The starting design was a helical minibinder of 74 residues, directed at the FAD assembly factor SdhE from Pseudovibrio. No experiment stands behind the structures or binding outcomes described here; all are computed predictions.

Target sequence: MMDQSAQREDQNKNNAMDNRRKRIIFRCHHRGMKEMDIMLGGYVEKHIAQMDDGELDELEVFLQHHDQDLFSWFIGTKPVPDEANTELFQKILNYYKDKTET

Starting design: SSEEEIEAEVKYLIIKLILLIRRGIQRGRVSRRMRELARRVDEEIAGPSEGYTASYRRRLERLLEALEEVIAED

The predicted pose of the binder on its target:
Amino acid sequence: MMDQSAQREDQNKNNAMDNRRKRIIFRCHHRGMKEMDIMLGGYVEKHIAQMDDGELDELEVFLQHHDQDLFSWFIGTKPVPDEANTELFQKILNYYKDKTET
Amino acid sequence: SSEEEIEAEVKYLIIKLILLIRRGIQRGRVSRRMRELARRVDEEIAGPSEGYTASYRRRLERLLEALEEVIAED
Repeated sequence: MMDQSAQREDQNKNNAMDNRRKRIIFRCHHRGMKEMDIMLGGYVEKHIAQMDDGELDELEVFLQHHDQDLFSWFIGTKPVPDEANTELFQKILNYYKDKTET
Repeated sequence: SSEEEIEAEVKYLIIKLILLIRRGIQRGRVSRRMRELARRVDEEIAGPSEGYTASYRRRLERLLEALEEVIAED
């Protein structure tokens, strides 16, 4: 028998990751568009543990955009509207630019 | 192991293709070649049902080479 209940309780007690962050990670990996799954999923896996509640609020709003719009903004084929051209959007772009610059 | 390596390489190529297209667009006027390559990249990323295969990796690698050439020319 696997000890899954104890594992969940230990994770909650250590406060490494709460249910809100877990739901966001799941949503980023299951958007339905491969490009966005890869980009958003990869970003949140690396950064979400360090985000405060305000940053999580911004991320949840950002994730409400349709995948085709997000992709067009990241790739640059459509201009980014003011409501989506946020500090978070720029942080995601910069993260991947640093990762691929070599 | 090789399937996992190909998957990781394909994901890296997809991210690099996205960022290189963005760099090309941000450098100024968007050439007809750049727009066509952006469309071809979008089709390859959205299209394959075969999974993460060596054939898919090679097609993405060729798109990357073409994109680098267009950016270098502009």

The binder laid its first helix across the target. Its Lys11, Ile14 and Ile15 gathered around target Ile38, while its Ile18 sat among target Glu35, Met39, Phe71 and Ile75. Binder Leu19 leaned on target Tyr96, Lys97 and Thr100. Farther along, binder Arg22 hydrogen-bonded to the backbone of target Trp73 and Phe74, and binder Ile21 and Ile25 covered the target from Ile75 to Thr77. From the second and third helices, binder Ile45 and Tyr56 formed hydrogen bonds with target Lys34.

Each mutant was made from, and compared with, the best binder so far, called the template.

## Mutant 1: Lys11Pro

Predicted binding after Lys11Pro was greatly reduced. Binder Lys11 had rested against target Ile38, and with proline there the binder could not be placed reliably. Proline lacks the backbone NH that helical hydrogen bonding needs, so it probably disturbed the first helix.

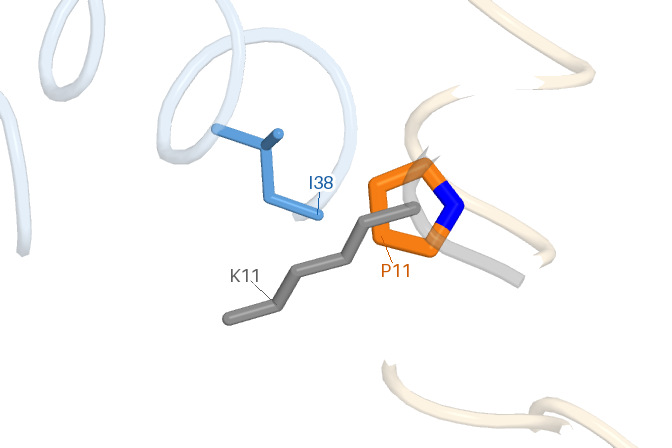
Lys11Pro beside target Ile38, with the old side chain in gray, the new one in orange and the target in blue. Dashes in these pictures mark polar contacts in a single prediction; some don't hold up in repeat predictions, and the text doesn't count them.

## Mutant 2: Leu19Ile and Ile45Met

The effect of Leu19Ile with Ile45Met on computed binding was positive. Binder Ile19 kept target Tyr96 and Lys97 but let go of Thr100. Binder Met45 stayed against target Glu35, without the earlier backbone hydrogen bond to target Lys34. Meanwhile binder Ile14, Ile15 and Ile18 reached target Glu35, Thr100 and Phe74, respectively, suggesting a better-seated first helix. Neither change could be credited alone, and both entered the template.

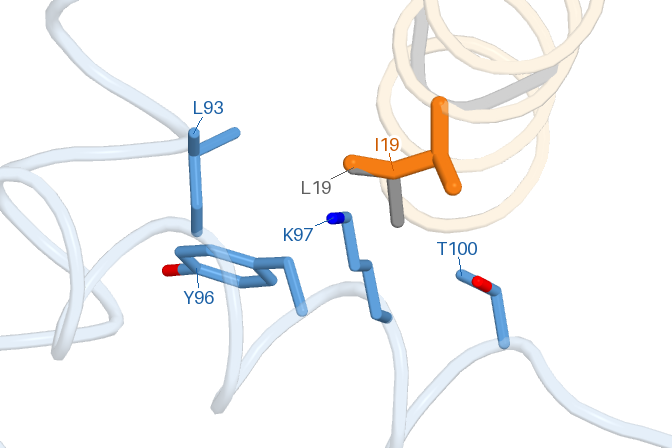
Leu19Ile with target Leu93, Tyr96, Lys97 and Thr100.

## Mutant 3: Arg22Tyr

Consider Arg22Tyr, which badly hurt predicted binding. The arginine had hydrogen-bonded to the backbone of target Trp73 and Phe74 while lying against target Ile75 and Leu93. Tyrosine removed a positive charge near target Lys97, yet no dependable complex emerged. Its large, rigid ring may have been unable to fit while bonding to that backbone.

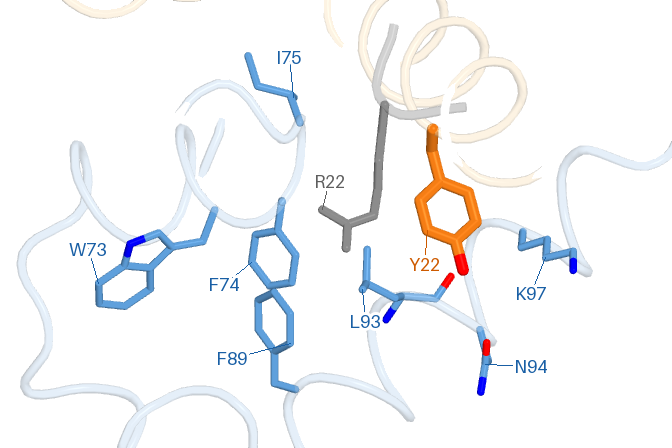
Arg22Tyr among target Trp73, Phe74, Ile75, Leu93 and Lys97.

## Mutant 4: Ala46Thr

Modelled binding improved after Ala46Thr. Alanine, on the binder's second helix, had made no lasting contact, whereas threonine grazed target Met33, Glu35 and Gln68. A larger, partly polar side chain may have suited this edge of the site, though such faint contacts explained little. The change was carried forward.

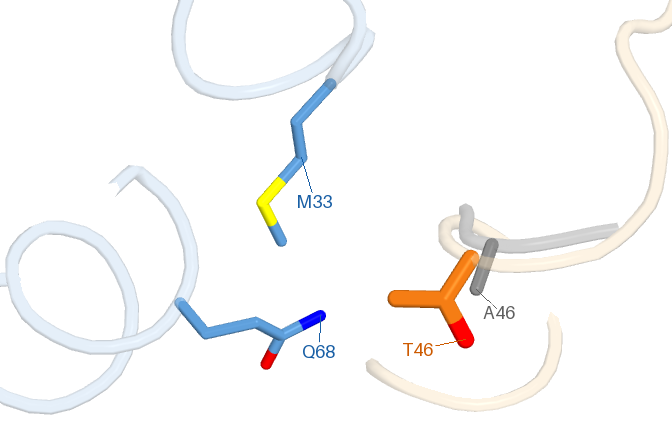
Ala46Thr near target Met33 and Gln68.

## Mutant 5: Ile21Leu

Ile21Leu had a negative effect on predicted binding. Both side chains touched target Ile75, but the mutant lost the backbone hydrogen bond between binder Arg22 and target Ile75. Binder Ile25 also left target Gly76, and binder Tyr56 no longer lay against target Lys34. Moving the side chain's branch point outward may have shifted how the binder sat.

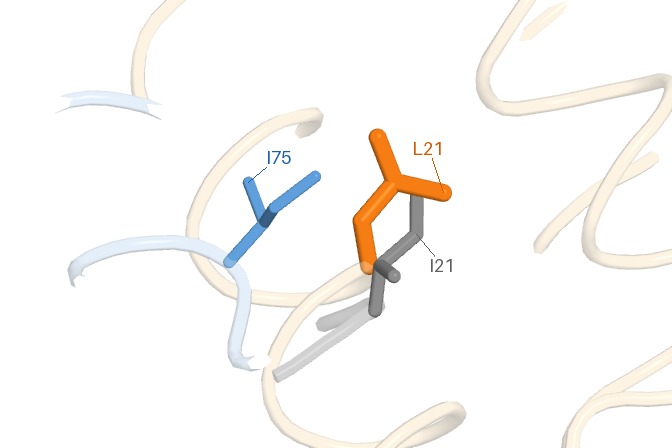
Ile21Leu against target Ile75.

## Mutant 6: Arg22Glu

Next came Arg22Glu, which severely hurt computed binding. The arginine's hydrogen bonds to the backbone of target Trp73 and Phe74 gave way to a model with no trustworthy arrangement. Backbone carbonyls need a hydrogen-bond donor, which a negatively charged glutamate side chain cannot supply, and this was a likely cause.

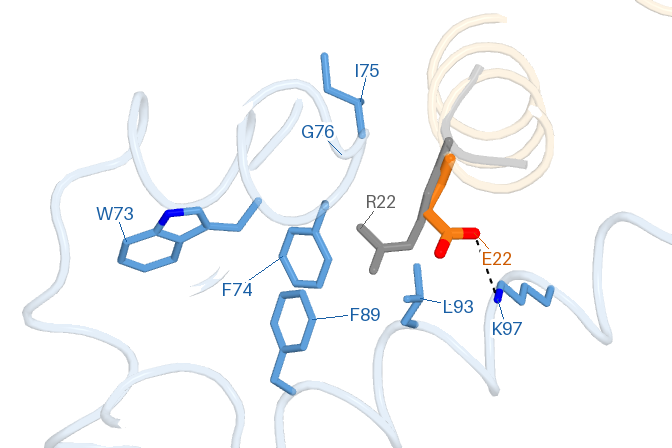
Arg22Glu with target Trp73, Phe74, Ile75, Leu93 and Lys97.

## Mutant 7: Ile18Val

Binding after Ile18Val was predicted to be weaker. Valine kept target Met39, Phe71, Phe74 and Ile75 but fell short of Glu35. Binder Asp42 gained hydrogen bonds to target Ser72 and Thr77, while binder Tyr12 lost target Thr100 and binder Tyr56 lost its hydrogen bond to target Lys34. The smaller side chain probably underfilled this largely hydrophobic patch.

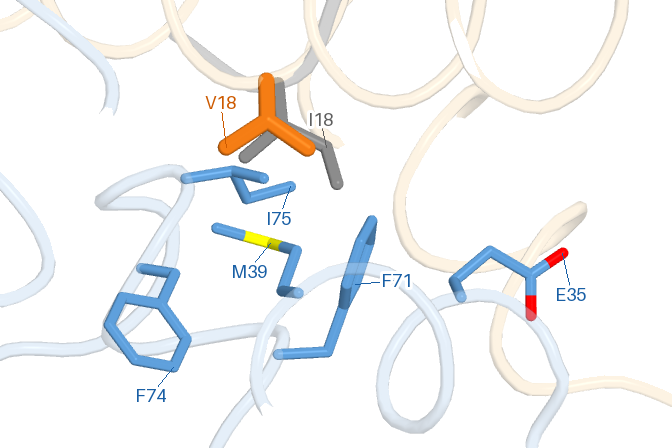
Ile18Val among target Glu35, Met39, Phe71, Phe74 and Ile75.

## Mutant 8: Tyr12Thr

The modelled effect of Tyr12Thr on binding was strongly negative. In the template, the tyrosine reached target Thr100, whereas threonine had no persistent partner. New contacts from binder Ile15 to target Met39 and from binder Ile19 to target Thr100 did not compensate. The ring may have helped cover the interface rim, although the loss was larger than its modest contact suggested.

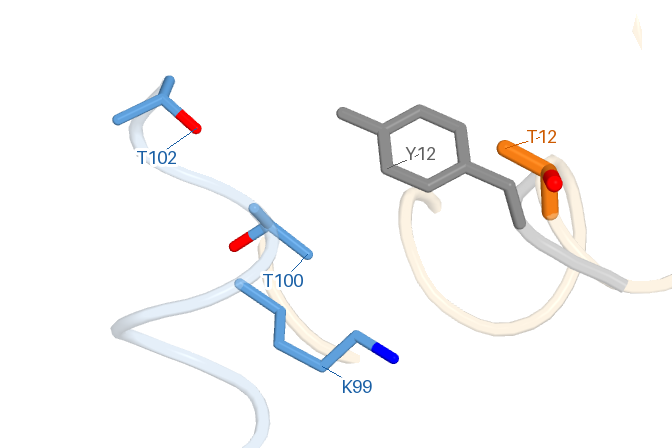
Tyr12Thr near target Lys99, Thr100 and Thr102.

## Mutant 9: Arg22Ala and Tyr56Arg

Take Arg22Ala with Tyr56Arg, a pair that greatly hurt predicted binding and left the binder's placement uncertain. Alanine removed the side chain that had bonded to the backbone of target Trp73 and Phe74. The new arginine replaced a hydrogen-bond partner of target Lys34 with a potentially repelling charge. Either change, or both, could have been responsible.

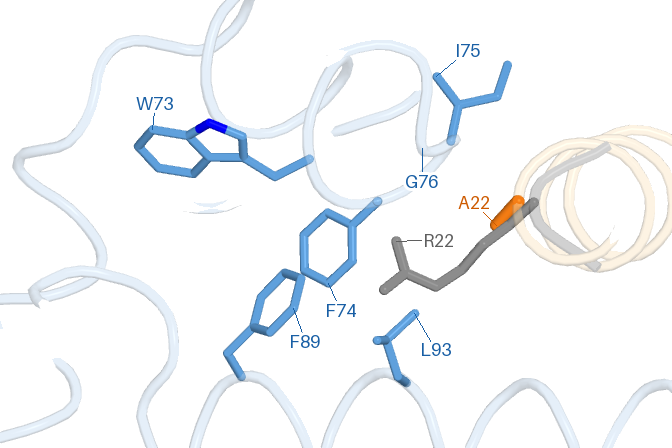
Arg22Ala, laid onto the template's pose, with target Trp73, Phe74, Ile75 and Leu93.

## Mutant 10: Lys16Gly

Computed binding fell sharply after Lys16Gly. The lysine had lain against target Thr100, and the mutant found no convincing position on the target. Glycine both removes a side chain and makes the backbone more flexible, so a less stable first helix may have compounded the lost contact.

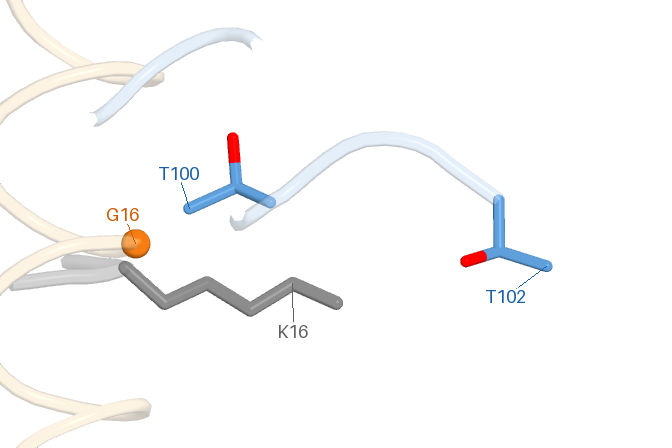
Lys16Gly beside target Thr100 and Thr102.

## Mutant 11: Arg35Ala

The effect of Arg35Ala on predicted binding was negative. Neither residue at this position on the binder's second helix stayed in touch with the target, so the contacts did not explain the result.

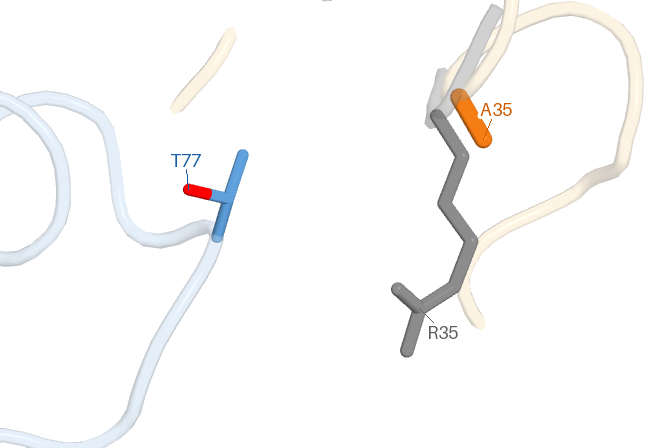
Arg35Ala with target Thr77.

## Mutant 12: Ile25Leu

Now consider Ile25Leu, which helped modelled binding. Like isoleucine, leucine covered the target loop at Gly76 and Thr77, so the contacts offered no clear reason. Leucine's shape or its greater preference for helices may have helped in this particular template. The change was kept.

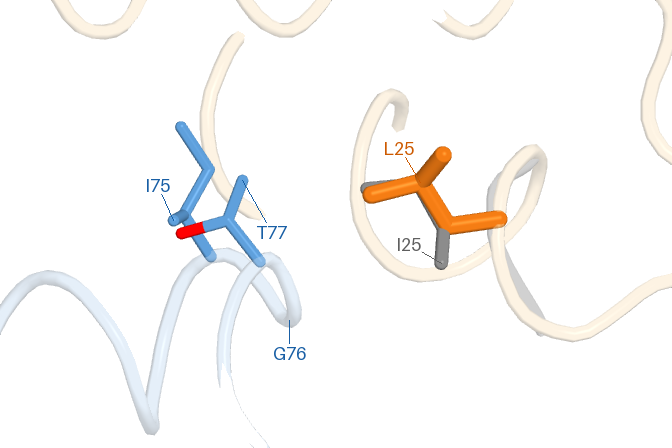
Ile25Leu with target Ile75, Gly76 and Thr77.

## Mutant 13: Ile18Thr

Predicted binding after Ile18Thr was much reduced. Threonine held on to target Phe74 and Ile75 but lost Met39 and Phe71. Binder Ile19 traded target Lys97 for Thr100, which binder Tyr12 no longer reached, and binder Asp42 hydrogen-bonded to target Ser72 and Thr77. Threonine is about valine's size, so its heavier penalty suggested that polarity was a further liability in this hydrophobic patch.

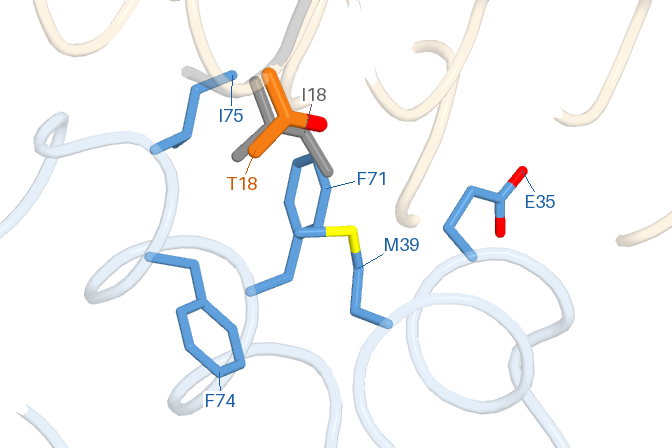
Ile18Thr among target Glu35, Met39, Phe71, Phe74 and Ile75.

## Mutant 14: Lys11Pro

On the current template, Lys11Pro had a negative effect on computed binding, though a milder one than before. This time proline kept the contact with target Ile38. Binder Tyr12 and Lys16 both lost target Thr100, while binder Asp42 picked up target Ser72, Ile75 and Thr77. The pattern was again consistent with a distorted first helix.

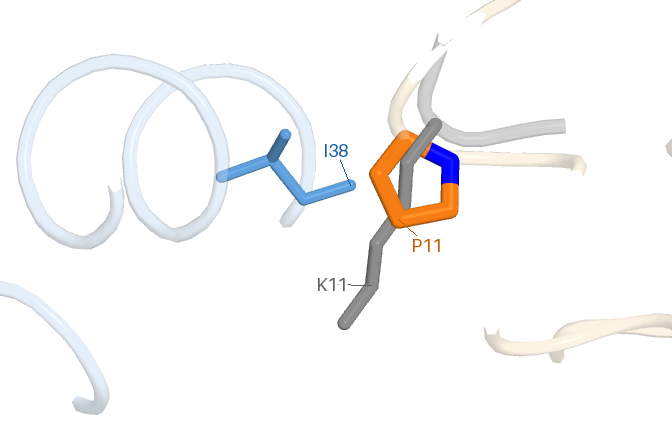
Lys11Pro next to target Ile38.

## Mutant 15: Ile21Arg and Arg22Asn

Turn to Ile21Arg with Arg22Asn, which together badly hurt predicted binding and gave no reliable complex. The first change put a charge where isoleucine had met hydrophobic target Ile75. The second shortened the side chain that had reached the backbone of target Trp73 and Phe74. Both were plausible causes, and their effects could not be separated.

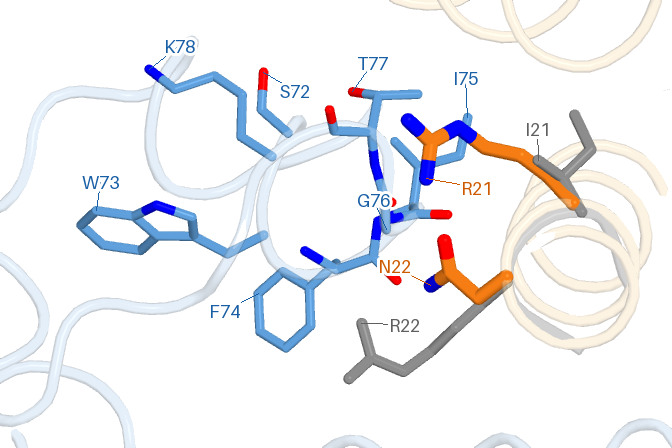
Ile21Arg and Arg22Asn, laid onto the template's pose, with the target from Ser72 to Lys78.

## Mutant 16: Ile21Thr

Binding after Ile21Thr was predicted to improve. Threonine rested on target Ile75 just as isoleucine had, so the contacts did not account for the gain. Both branch at the first side-chain carbon, unlike the leucine tried earlier, which hinted that this position suited a compact residue of that shape. Threonine joined the template.

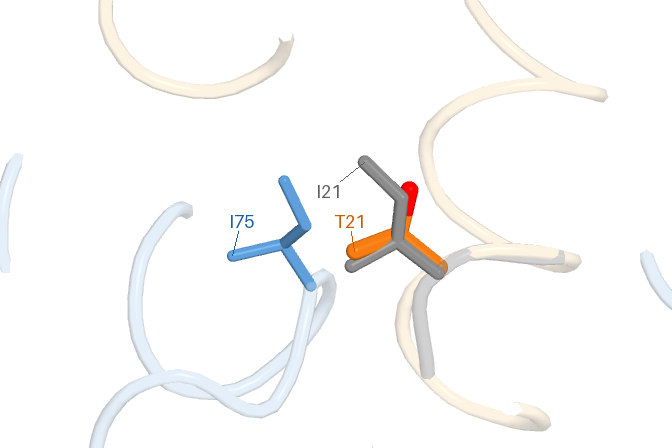
Ile21Thr against target Ile75.

## Mutant 17: Ile15Phe

The effect of Ile15Phe on modelled binding was strongly negative. Phenylalanine kept target Ile38 and Tyr96 and added Met39. Binder Arg23 gained a salt bridge to target Glu101, and binder Asp42 reached target Ser72 and Ile75. However, binder Tyr12 and Val41 lost target Thr100 and Ile75, respectively, and binder Tyr56 lost its hydrogen bond to target Lys34. The bulky ring probably wedged the binder into a poorer position despite the new contacts.

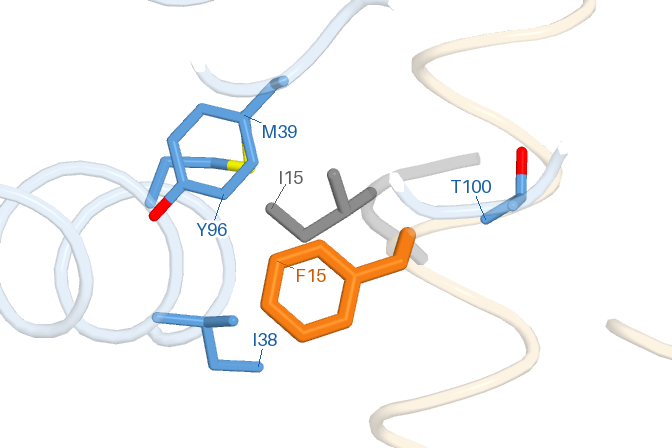
Ile15Phe among target Ile38, Met39, Tyr96 and Thr100.

## Mutant 18: Leu25Ile

Consider the reversal Leu25Ile, which left predicted binding about the same. Either residue covered target Gly76 and Thr77. Leucine's earlier advantage did not reappear, perhaps because it depended on binder position 21, a helical turn away and now threonine. The template kept leucine.

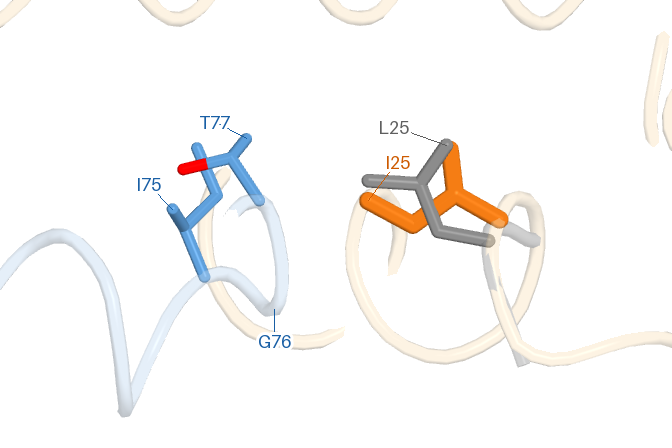
Leu25Ile with target Ile75, Gly76 and Thr77.

## Mutant 19: Arg22His

Computed binding after Arg22His was essentially unchanged. Histidine lost the hydrogen bond to target Trp73 but kept the one to the backbone of Phe74, along with the backbone-to-backbone bond with target Ile75. It also nestled against target Phe74, Ile75, Gly76 and Leu93. A compact ring able to donate a hydrogen bond apparently served where tyrosine and glutamate had not. The template retained arginine.

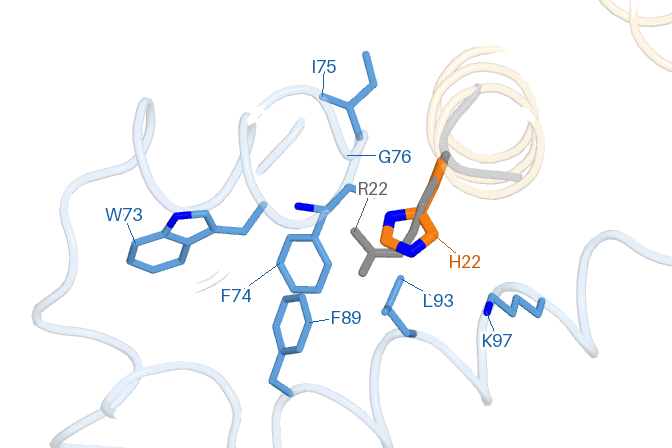
Arg22His among target Trp73, Phe74, Ile75, Gly76 and Leu93.

## What the predictions favored

The best design carried Leu19Ile, Ile21Thr, Ile25Leu, Ile45Met and Ala46Thr. It was predicted to bind far better than the starting design, with a confidently modelled interface.

Final design: SSEEEIEAEVKYLIIKLIILTRRGLQRGRVSRRMRELARRVDEEMTGPSEGYTASYRRRLERLLEALEEVIAED

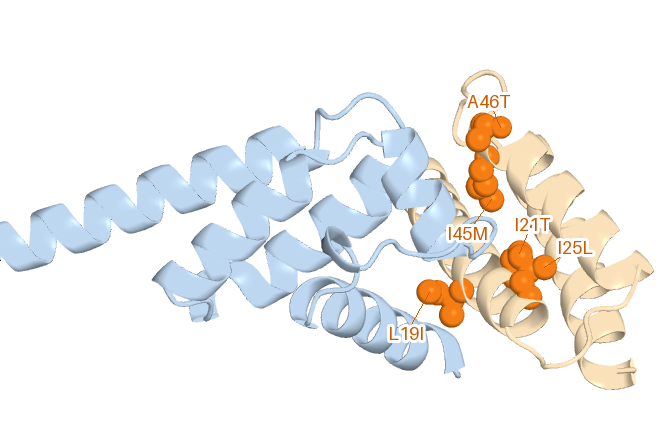
The final complex, with the target in pale blue, the binder in pale orange and side chains that differ from the start as orange spheres.

The predictions favored an intact first helix with closely fitted aliphatic side chains at its center: binder Ile15 against target Ile38 and Tyr96, Ile18 in the patch formed by target Met39, Phe71, Phe74 and Ile75, and Ile19 against target Tyr96 and Lys97. Binder position 22 did best with arginine or histidine, each able to hydrogen-bond to the target backbone at Phe74. Beside it, threonine was preferred at position 21, and leucine or isoleucine served at position 25.

Around the rim, the favored binder kept Tyr12 and Lys16 against target Thr100, Tyr56 at target Lys34, and its own Arg35 despite the lack of a steady contact. Its Met45 and Thr46 ended up against target Phe71, although Met45 and Ile19 were only ever introduced together.

The predictions disfavored proline or glycine where tried in the first helix, a bulky ring at binder position 15, a smaller or polar residue at 18, leucine at 21, tyrosine or glutamate at 22, and trimming the side chains at 12 or 35.